# Designing a minibinder for a Pseudomonas DUF7673 protein

The target was a DUF7673 domain-containing protein from Pseudomonas: MDMATRSALEHLLALAERDTTQSSKVANFLLAWWNAPENGGFDFADLYGLNQQTASCCGVVFSWIAQNGATPEAIGYAPRFRALALKWHGIK

The starting design was a 67-residue minibinder: MMTPVEKLISLFNELIKVIQDIKENGDEDDFDKLSKIRALLKAVAKDSGNERLYRIYKRFFFKAEKR

Co-folded model of the target and the binder:
């Protein structure tokens, strides 16, 4: 994963780990990548709730996912994604 | 010539732009654009012959499909 994509992903992760207005919507985006059926998925309404910078980060990460098809586990992010699933959906 | 992967990426980025435009000054033309982009995202993912792209589409737009 290139530096720009990793920076965008770290921005999204940091925001999803907080309790701001955007945090739950960013979590929906990230967890959809990981396991949408288990985590409720993502929707266009979630993008409405994001500011321009955050939405742009979603675009960067989505582009990388589409090109590479890798999972969060494959790039070493499984523990953080598991923690997000617990935080937002109570998945243990 | 754009590949299915490049088309999907381009459409997702256009989706983001249209949504930001709607938030600033939304009208019926912007909502029409949104509807068309959603249909194109589905068509590109389904018709690509690439199961990975179709799975990506379903993961990110699963909730929209349930409506």
């Amino acid at each position: 994963m290139d530096m720009a994509t990793r920076s965008a992903l770290e921005h999204l992760l940091a925001l999803a780990e907080r309790d701001t207005t955007q945090s739950s919507k960013v979590a929906n985006f990230l967890l959809a990548w990981w396991n949408a059926p288990e985590n409720g998925g993502f929707d266009f309404a979630d993008l409405y709730g994001l500011n321009q910078q955050t939405a742009s980060c979603c675009g960067v990460v989505f582009s990388w996912i589409a090109q590479n098809g890798a999972t969060p586990e494959a790039i070493g992010y499984a523990p953080r994604f598991r923690a997000l699933a617990l935080k937002w959906h109570g998945i243990k | 010539m754009m590949t299915p992967v490049e088309k999907l990426i381009s459409l997702f980025n256009e989706l983001i732009k249209v949504i930001q435009d709607i938030k600033e000054n939304g009208d019926e033309d912007d909502f029409d654009k949104l509807s068309k982009i959603r249909a194109l995202l589905k068509a590109v993912a389904k018709d690509s012959g690439n199961e990975r792209l179709y799975r990506i589409y379903k993961r990110f737009f699963f909730k929209a499909e349930k409506r």

The site was largely helical, with aromatic target residues including Phe29, Trp33, Phe44, Tyr48 and Phe62 beside small ones such as Ala55, Gly59 and Ala66. The binder met it mainly with helices 1 and 3. All structures and binding changes here were computed, not measured. Each mutant was made from, and compared with, the best design so far, called the working design.

## K63R

Binder Lys63, in helix 3, lay against target Gly41. With K63R, the binder was predicted to bind much as before. Arginine reached target Asp43 and formed a salt bridge with Asp46, but exposed charge pairs often gain little over contact with water. Lysine stayed.

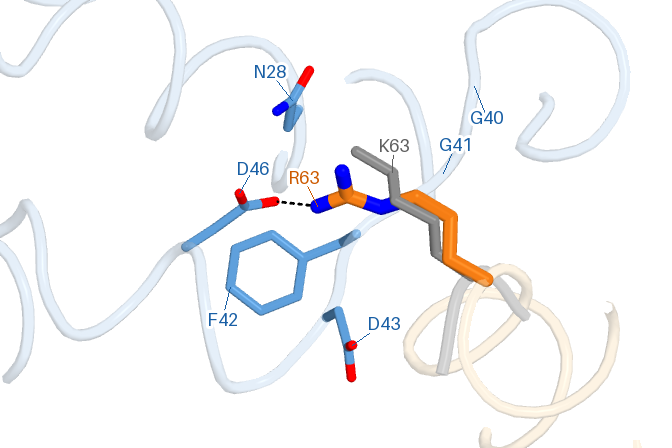
K63R, with the old side chain gray, the new one orange, and target residues, including Gly41, Asp43 and Asp46, blue. Only one of the repeated predictions is pictured each time, with dashes for its possible hydrogen bonds; a bond that most other predictions lack is treated as absent in the text.

## I9Q and R59N

Binder Ile9, in helix 1, touched target Ser63, Ala66 and Gln67, while Arg59, in helix 3, hydrogen-bonded to the target backbone at Trp33 and Trp34. The computed verdict was neutral, and neither substitution was kept. Asn59 retained only contact with target Ala36. Binder Gln9 and Asn13 both hydrogen-bonded to target Ser63, perhaps offsetting the losses.

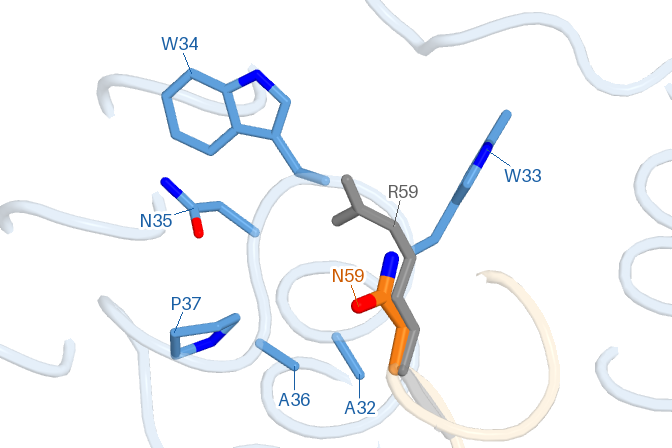
R59N near target Trp33, Trp34 and Ala36.

## N13Q and R38K

Binder Asn13, in helix 1, grazed target Gly59 and Ser63, and Arg38, in helix 2, rested on target Phe44. Introduced together, these substitutions were neutral for predicted binding and were dropped. Gln13 hydrogen-bonded to target Ser63, and Lys38 still met Phe44, as suited two conservative exchanges.

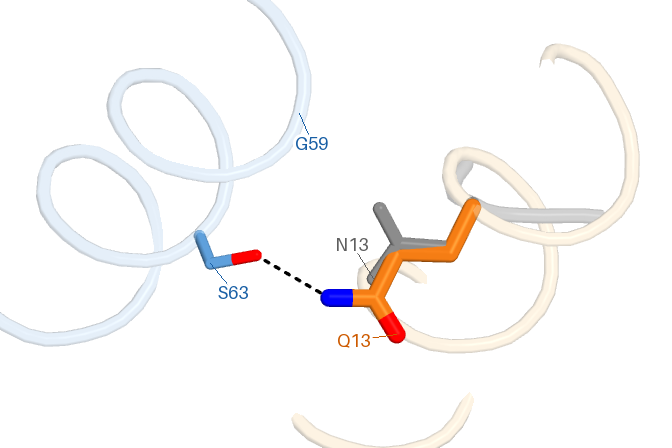
N13Q beside target Gly59 and Ser63.

## I56Q

Binder Ile56, in helix 3, sat against target Phe62 and Ile65. Swapped in, I56Q boosted predicted binding, and this mutant became the working design. Glutamine kept those contacts and added hydrogen bonds to the target backbone at Phe62 and Ala66. Its methylenes probably preserved the packing while its amide satisfied polar groups that isoleucine could not.

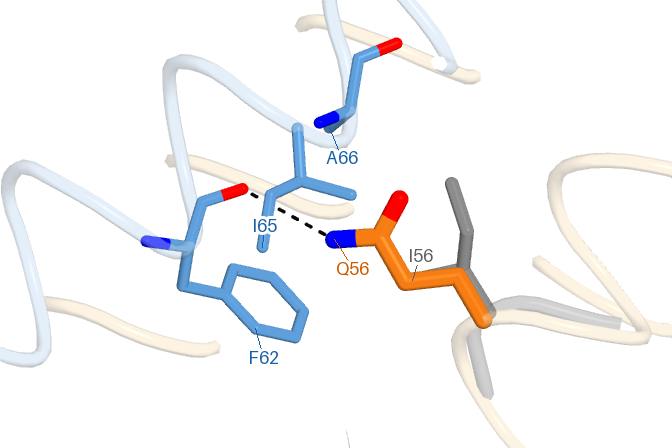
I56Q against target Phe62, Ile65 and Ala66.

## F12L and Q20R

In binder helix 1, Phe12 covered target Gly59 and Phe62, and Gln20 brushed target Gln52. With both substitutions, the binder was expected to bind far less avidly, and they were rejected. The complex could not be modelled reliably. Leucine may have underfilled the space over the glycine, though Arg20 could also have contributed.

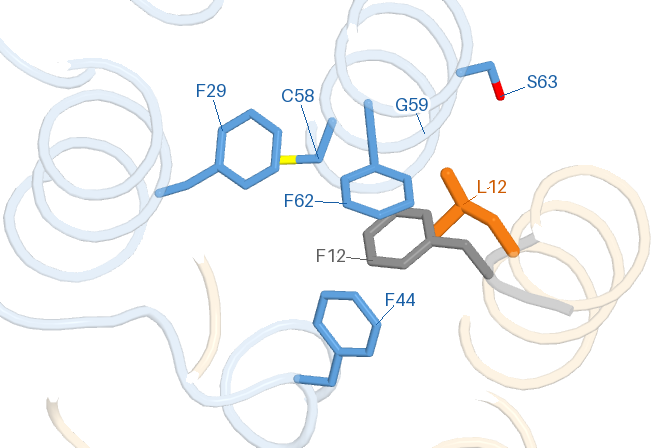
F12L near target Gly59 and Phe62.

## I9L and F12V

Binder Ile9 contacted target Ser63, Ala66 and Gln67, one turn from Phe12 on target Gly59 and Phe62. The computed verdict was a heavy loss, with no dependable binding mode, and the pair was discarded. Both mutants that shrank Phe12 had now fared badly, suggesting a need for its ring, although neither isolated it.

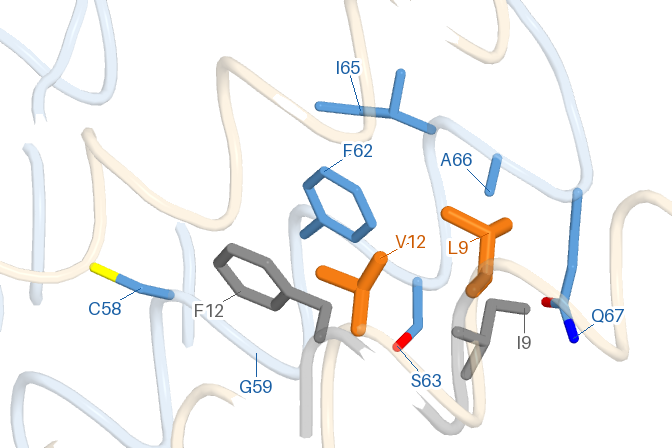
I9L and F12V, laid onto the earlier design's pose, near target Gly59, Phe62, Ser63 and Ala66.

## V5A and R52N

Binder Val5, early in helix 1, touched target Ala66 and Gln67. Arg52, in helix 3, hydrogen-bonded to the target backbone at Ile65 and Ala66. The pair was a major setback for predicted binding and was not kept. Both shorter side chains hardly reached the target, and binder Gln56 lost its backbone hydrogen bonds, so this whole end of the interface seemed to loosen.

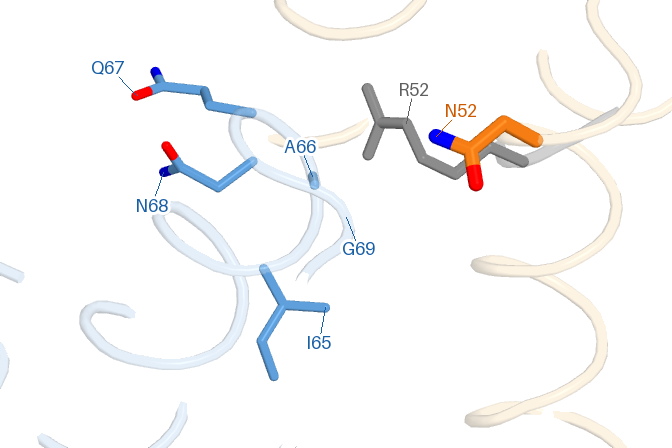
R52N near target Ile65, Ala66 and Gly69.

## L15E and R38A

Binder Leu15, in helix 1, met target Leu47, and Arg38 lay on target Phe44. Together, the substitutions severely impaired predicted binding, leaving the binder's placement uncertain, and were rejected. Glutamate would have brought a charge to a hydrophobic patch, while alanine would have uncovered part of it. Either could have been costly.

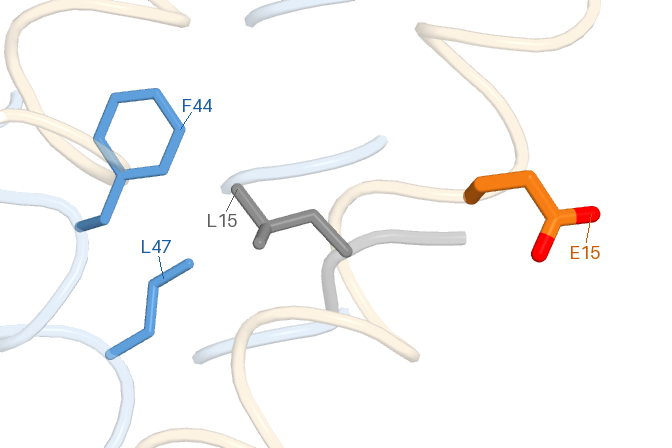
L15E, laid onto the earlier design's pose, beside target Phe44 and Leu47.

## I16V and F60A

Binder Ile16, in helix 1, touched target Leu47 and Ala55. Phe60, in helix 3, nestled among target Phe29, Ala32, Trp33, Phe62 and Ile65. This mutant was predicted to bind far more weakly and was set aside. No credible complex emerged. Emptying the aromatic pocket was the likelier cause, but the smaller Val16 could not be excluded.

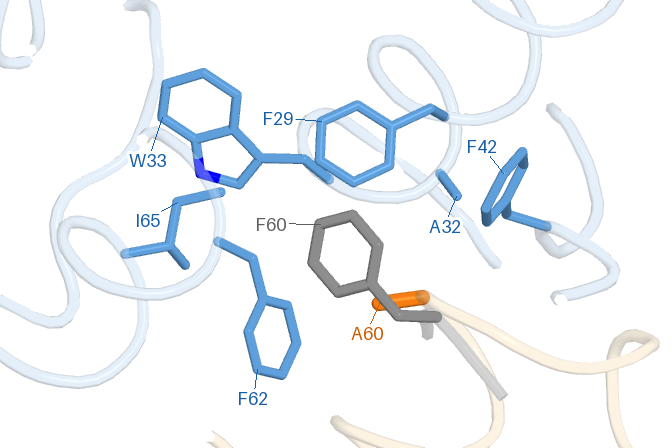
F60A among target Phe29, Trp33, Phe62 and Ile65.

## K23R and L41V

Binder Lys23, late in helix 1, lay along target Tyr48 and hydrogen-bonded to the backbone of Tyr48 and Leu50. Binder Leu41, in helix 2, had no lasting target contact. The computed verdict was a large loss, without a trustworthy pose, and both were dropped. Arginine's broad tip may have fitted poorly, or valine, a weaker helix former, may have disturbed the fold.

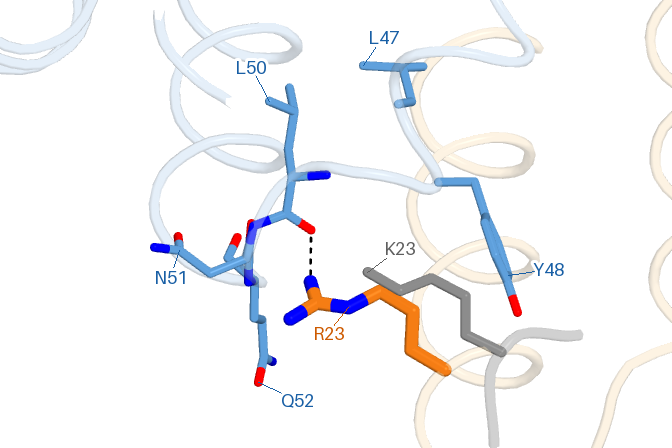
K23R beside target Tyr48 and Leu50.

## R52G

Binder Arg52 touched target Gly69 and bonded to the backbone of Ile65 and Ala66. Introduced alone, R52G was neutral for predicted binding and was not adopted. Glycine made no stable contact, while binder Phe62 gained contacts with target Ala36 and Pro37. The arginine thus seemed dispensable, which cast suspicion on V5A in the earlier pair, although Asn52 might have done harm of its own.

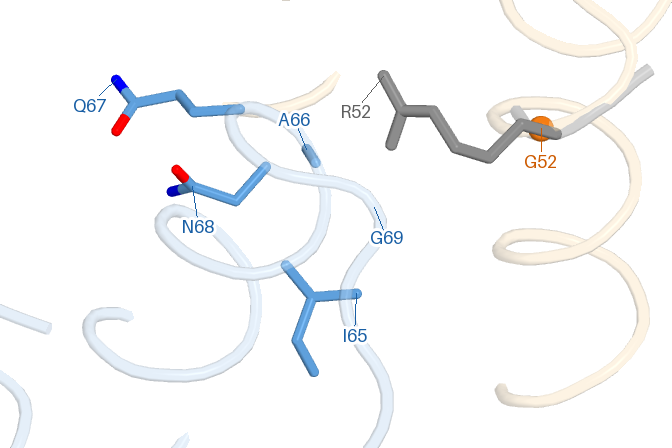
R52G near target Ile65, Ala66 and Gly69.

## I16Y

Binder Ile16 fitted against target Leu47 and Ala55. Swapping in tyrosine sharply impaired predicted binding, and isoleucine stayed. No pose could be assigned with confidence. The long phenolic side chain was probably too bulky for the space between the helices.

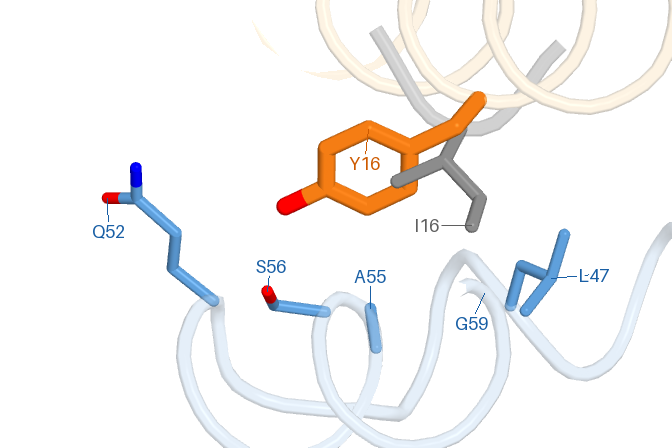
I16Y near target Leu47 and Ala55.

## F31L

Binder Phe31, in helix 2, only skimmed target Tyr48. With F31L, the binder was expected to bind about as before, so the working design stood. Leucine was equally peripheral, suggesting that this ring contributed little.

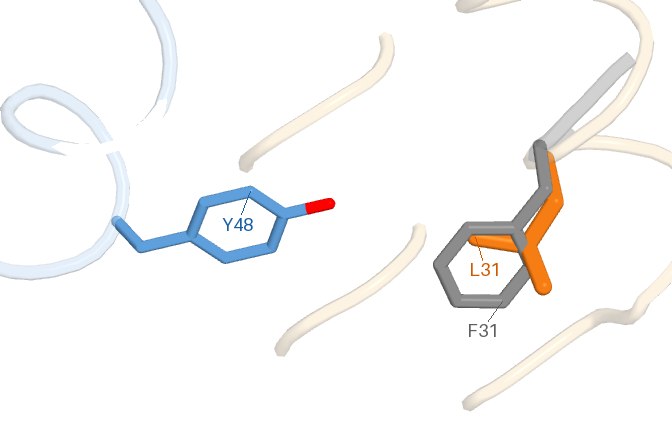
F31L beside target Tyr48.

## L15I and F60Y

Binder Leu15 touched target Leu47, and Phe60 filled the pocket bounded by target Phe29, Trp33 and Phe62. The computed verdict was a steep loss, and neither substitution survived. In an altered pose, Tyr60 lay on target Phe42 instead, and Ile15 scarcely reached Leu47. The pocket may have excluded the added hydroxyl, although the two effects were not separated.

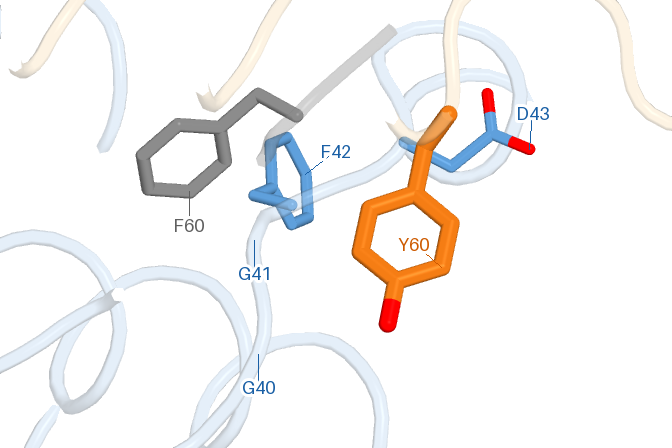
F60Y near target Phe42 and Asp43, with the old binder laid onto the new pose.

## L53E

Binder Leu53, in helix 3, had only a glancing contact with target Ala66. L53E was a severe setback for predicted binding, gave no reliable complex and was rejected. So slight a contact did not explain the loss. Leucine may instead have supported the binder's own core, where a charge would be unfavorable.

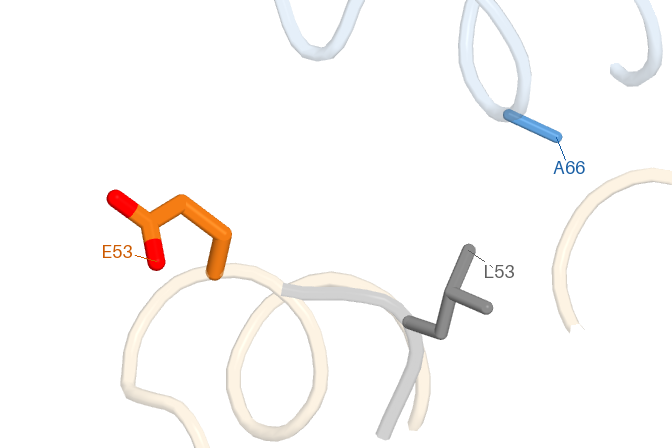
L53E, laid onto the earlier design's pose, near target Ala66.

## L8V and Q20M

In binder helix 1, Leu8 met target Phe62, and Gln20 lay just within reach of target Gln52. Swapped in together, the substitutions boosted predicted binding, and both joined I56Q in the working design. Val8 still touched target Phe62, while Met20 settled against Gln52 and Ala55. Methionine's flexible, nonpolar chain plausibly extended the packing, but neither substitution was tested alone.

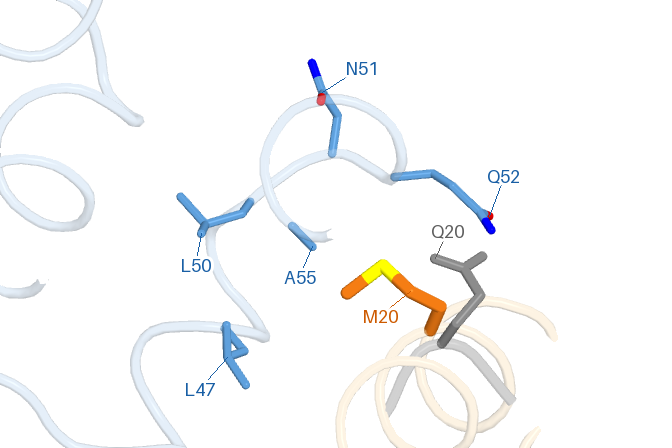
Q20M beside target Gln52 and Ala55.

## N13L

In the working design, binder Asn13 hydrogen-bonded to target Ser63. With N13L, the binder was predicted to bind less avidly, and asparagine was retained. Leucine touched target Gly59 but could not bond to the serine. Since glutamine had made that bond in a neutral mutant, the position appeared to favor an amide.

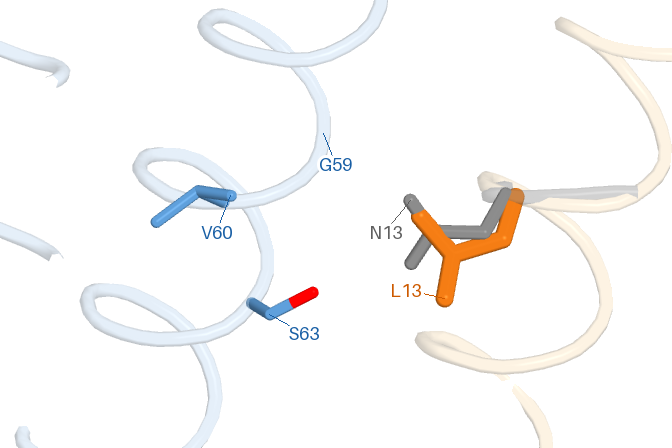
N13L near target Gly59 and Ser63.

## L15I and A64L

Binder Leu15 now only grazed target Phe44, which Ala64, in helix 3, also touched. The computed verdict was neutral, and the pair was not kept. Both new side chains lay against that ring without evident benefit. Tolerance of Ile15 here pointed to F60Y as the earlier culprit, though the background had changed.

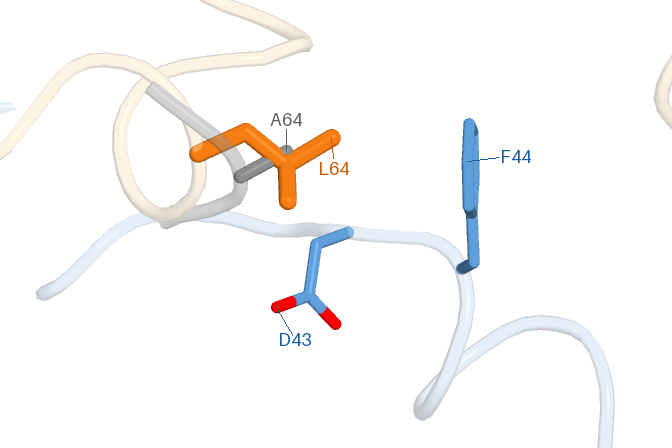
A64L beside target Asp43 and Phe44.

## K23F and F62T

Binder Lys23 bonded to the target backbone at Tyr48 and Leu50, while binder Phe62, in helix 3, brushed target Gly40 and Phe42. The pair was a large setback for predicted binding, left the pose unresolved and was discarded. Phenylalanine could not have donated lysine's hydrogen bonds, although threonine might also have weakened helix 3.

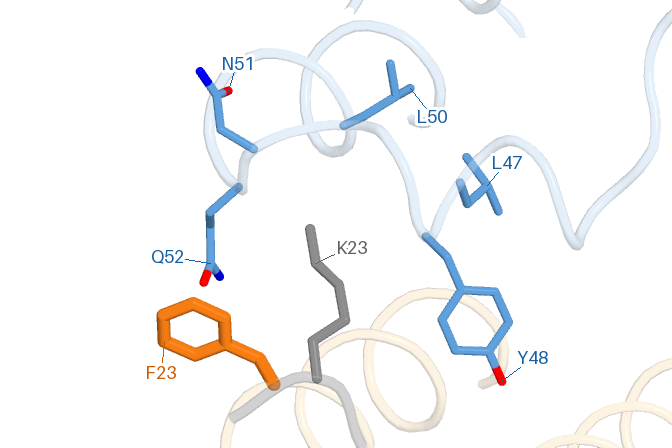
K23F, laid onto the earlier design's pose, near target Tyr48 and Leu50.

## The final design

The best design carried L8V, Q20M and I56Q: MMTPVEKVISLFNELIKVIMDIKENGDEDDFDKLSKIRALLKAVAKDSGNERLYRQYKRFFFKAEKR

It was predicted to bind far better than the starting design, with a confidently modelled interface.

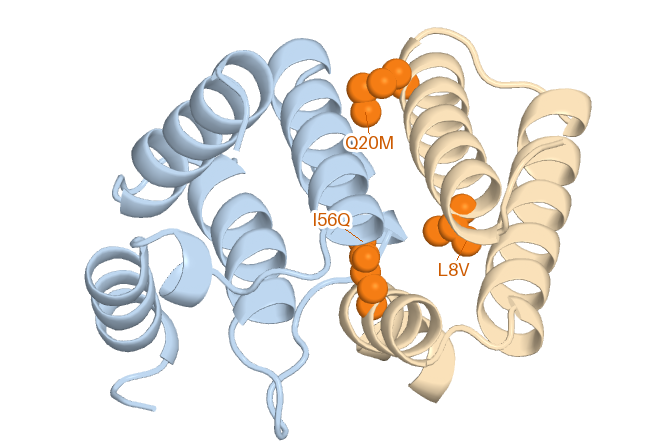
The final complex, with the target pale blue, the binder pale orange and the substituted side chains as orange spheres.

## What the target wanted

The predictions favored a hydrophobic center: binder Phe60 in the pocket around target Phe29 and Trp33, Phe12 over target Gly59 and Phe62, and the compact Ile16 against target Leu47 and Ala55. Binder Val5 at one end of helix 1 and Met20 toward the other extended this surface. Apart from Ile16, this evidence came from paired substitutions.

Around that center, they favored well-placed polar groups: binder Gln56 bonding to the target backbone at Phe62 and Ala66, an amide at position 13 facing target Ser63, and probably Lys23 at the backbone of target Tyr48 and Leu50. Extra contacts from binder positions 63 and 64 brought no predicted gain.

They argued against a bulky ring at binder position 16, leucine at 13 and glutamate at 53. Less certainly, they disfavored shrinking Val5, Phe12 or Phe60, adding a hydroxyl at 60, replacing Lys23 and placing a charge at 15.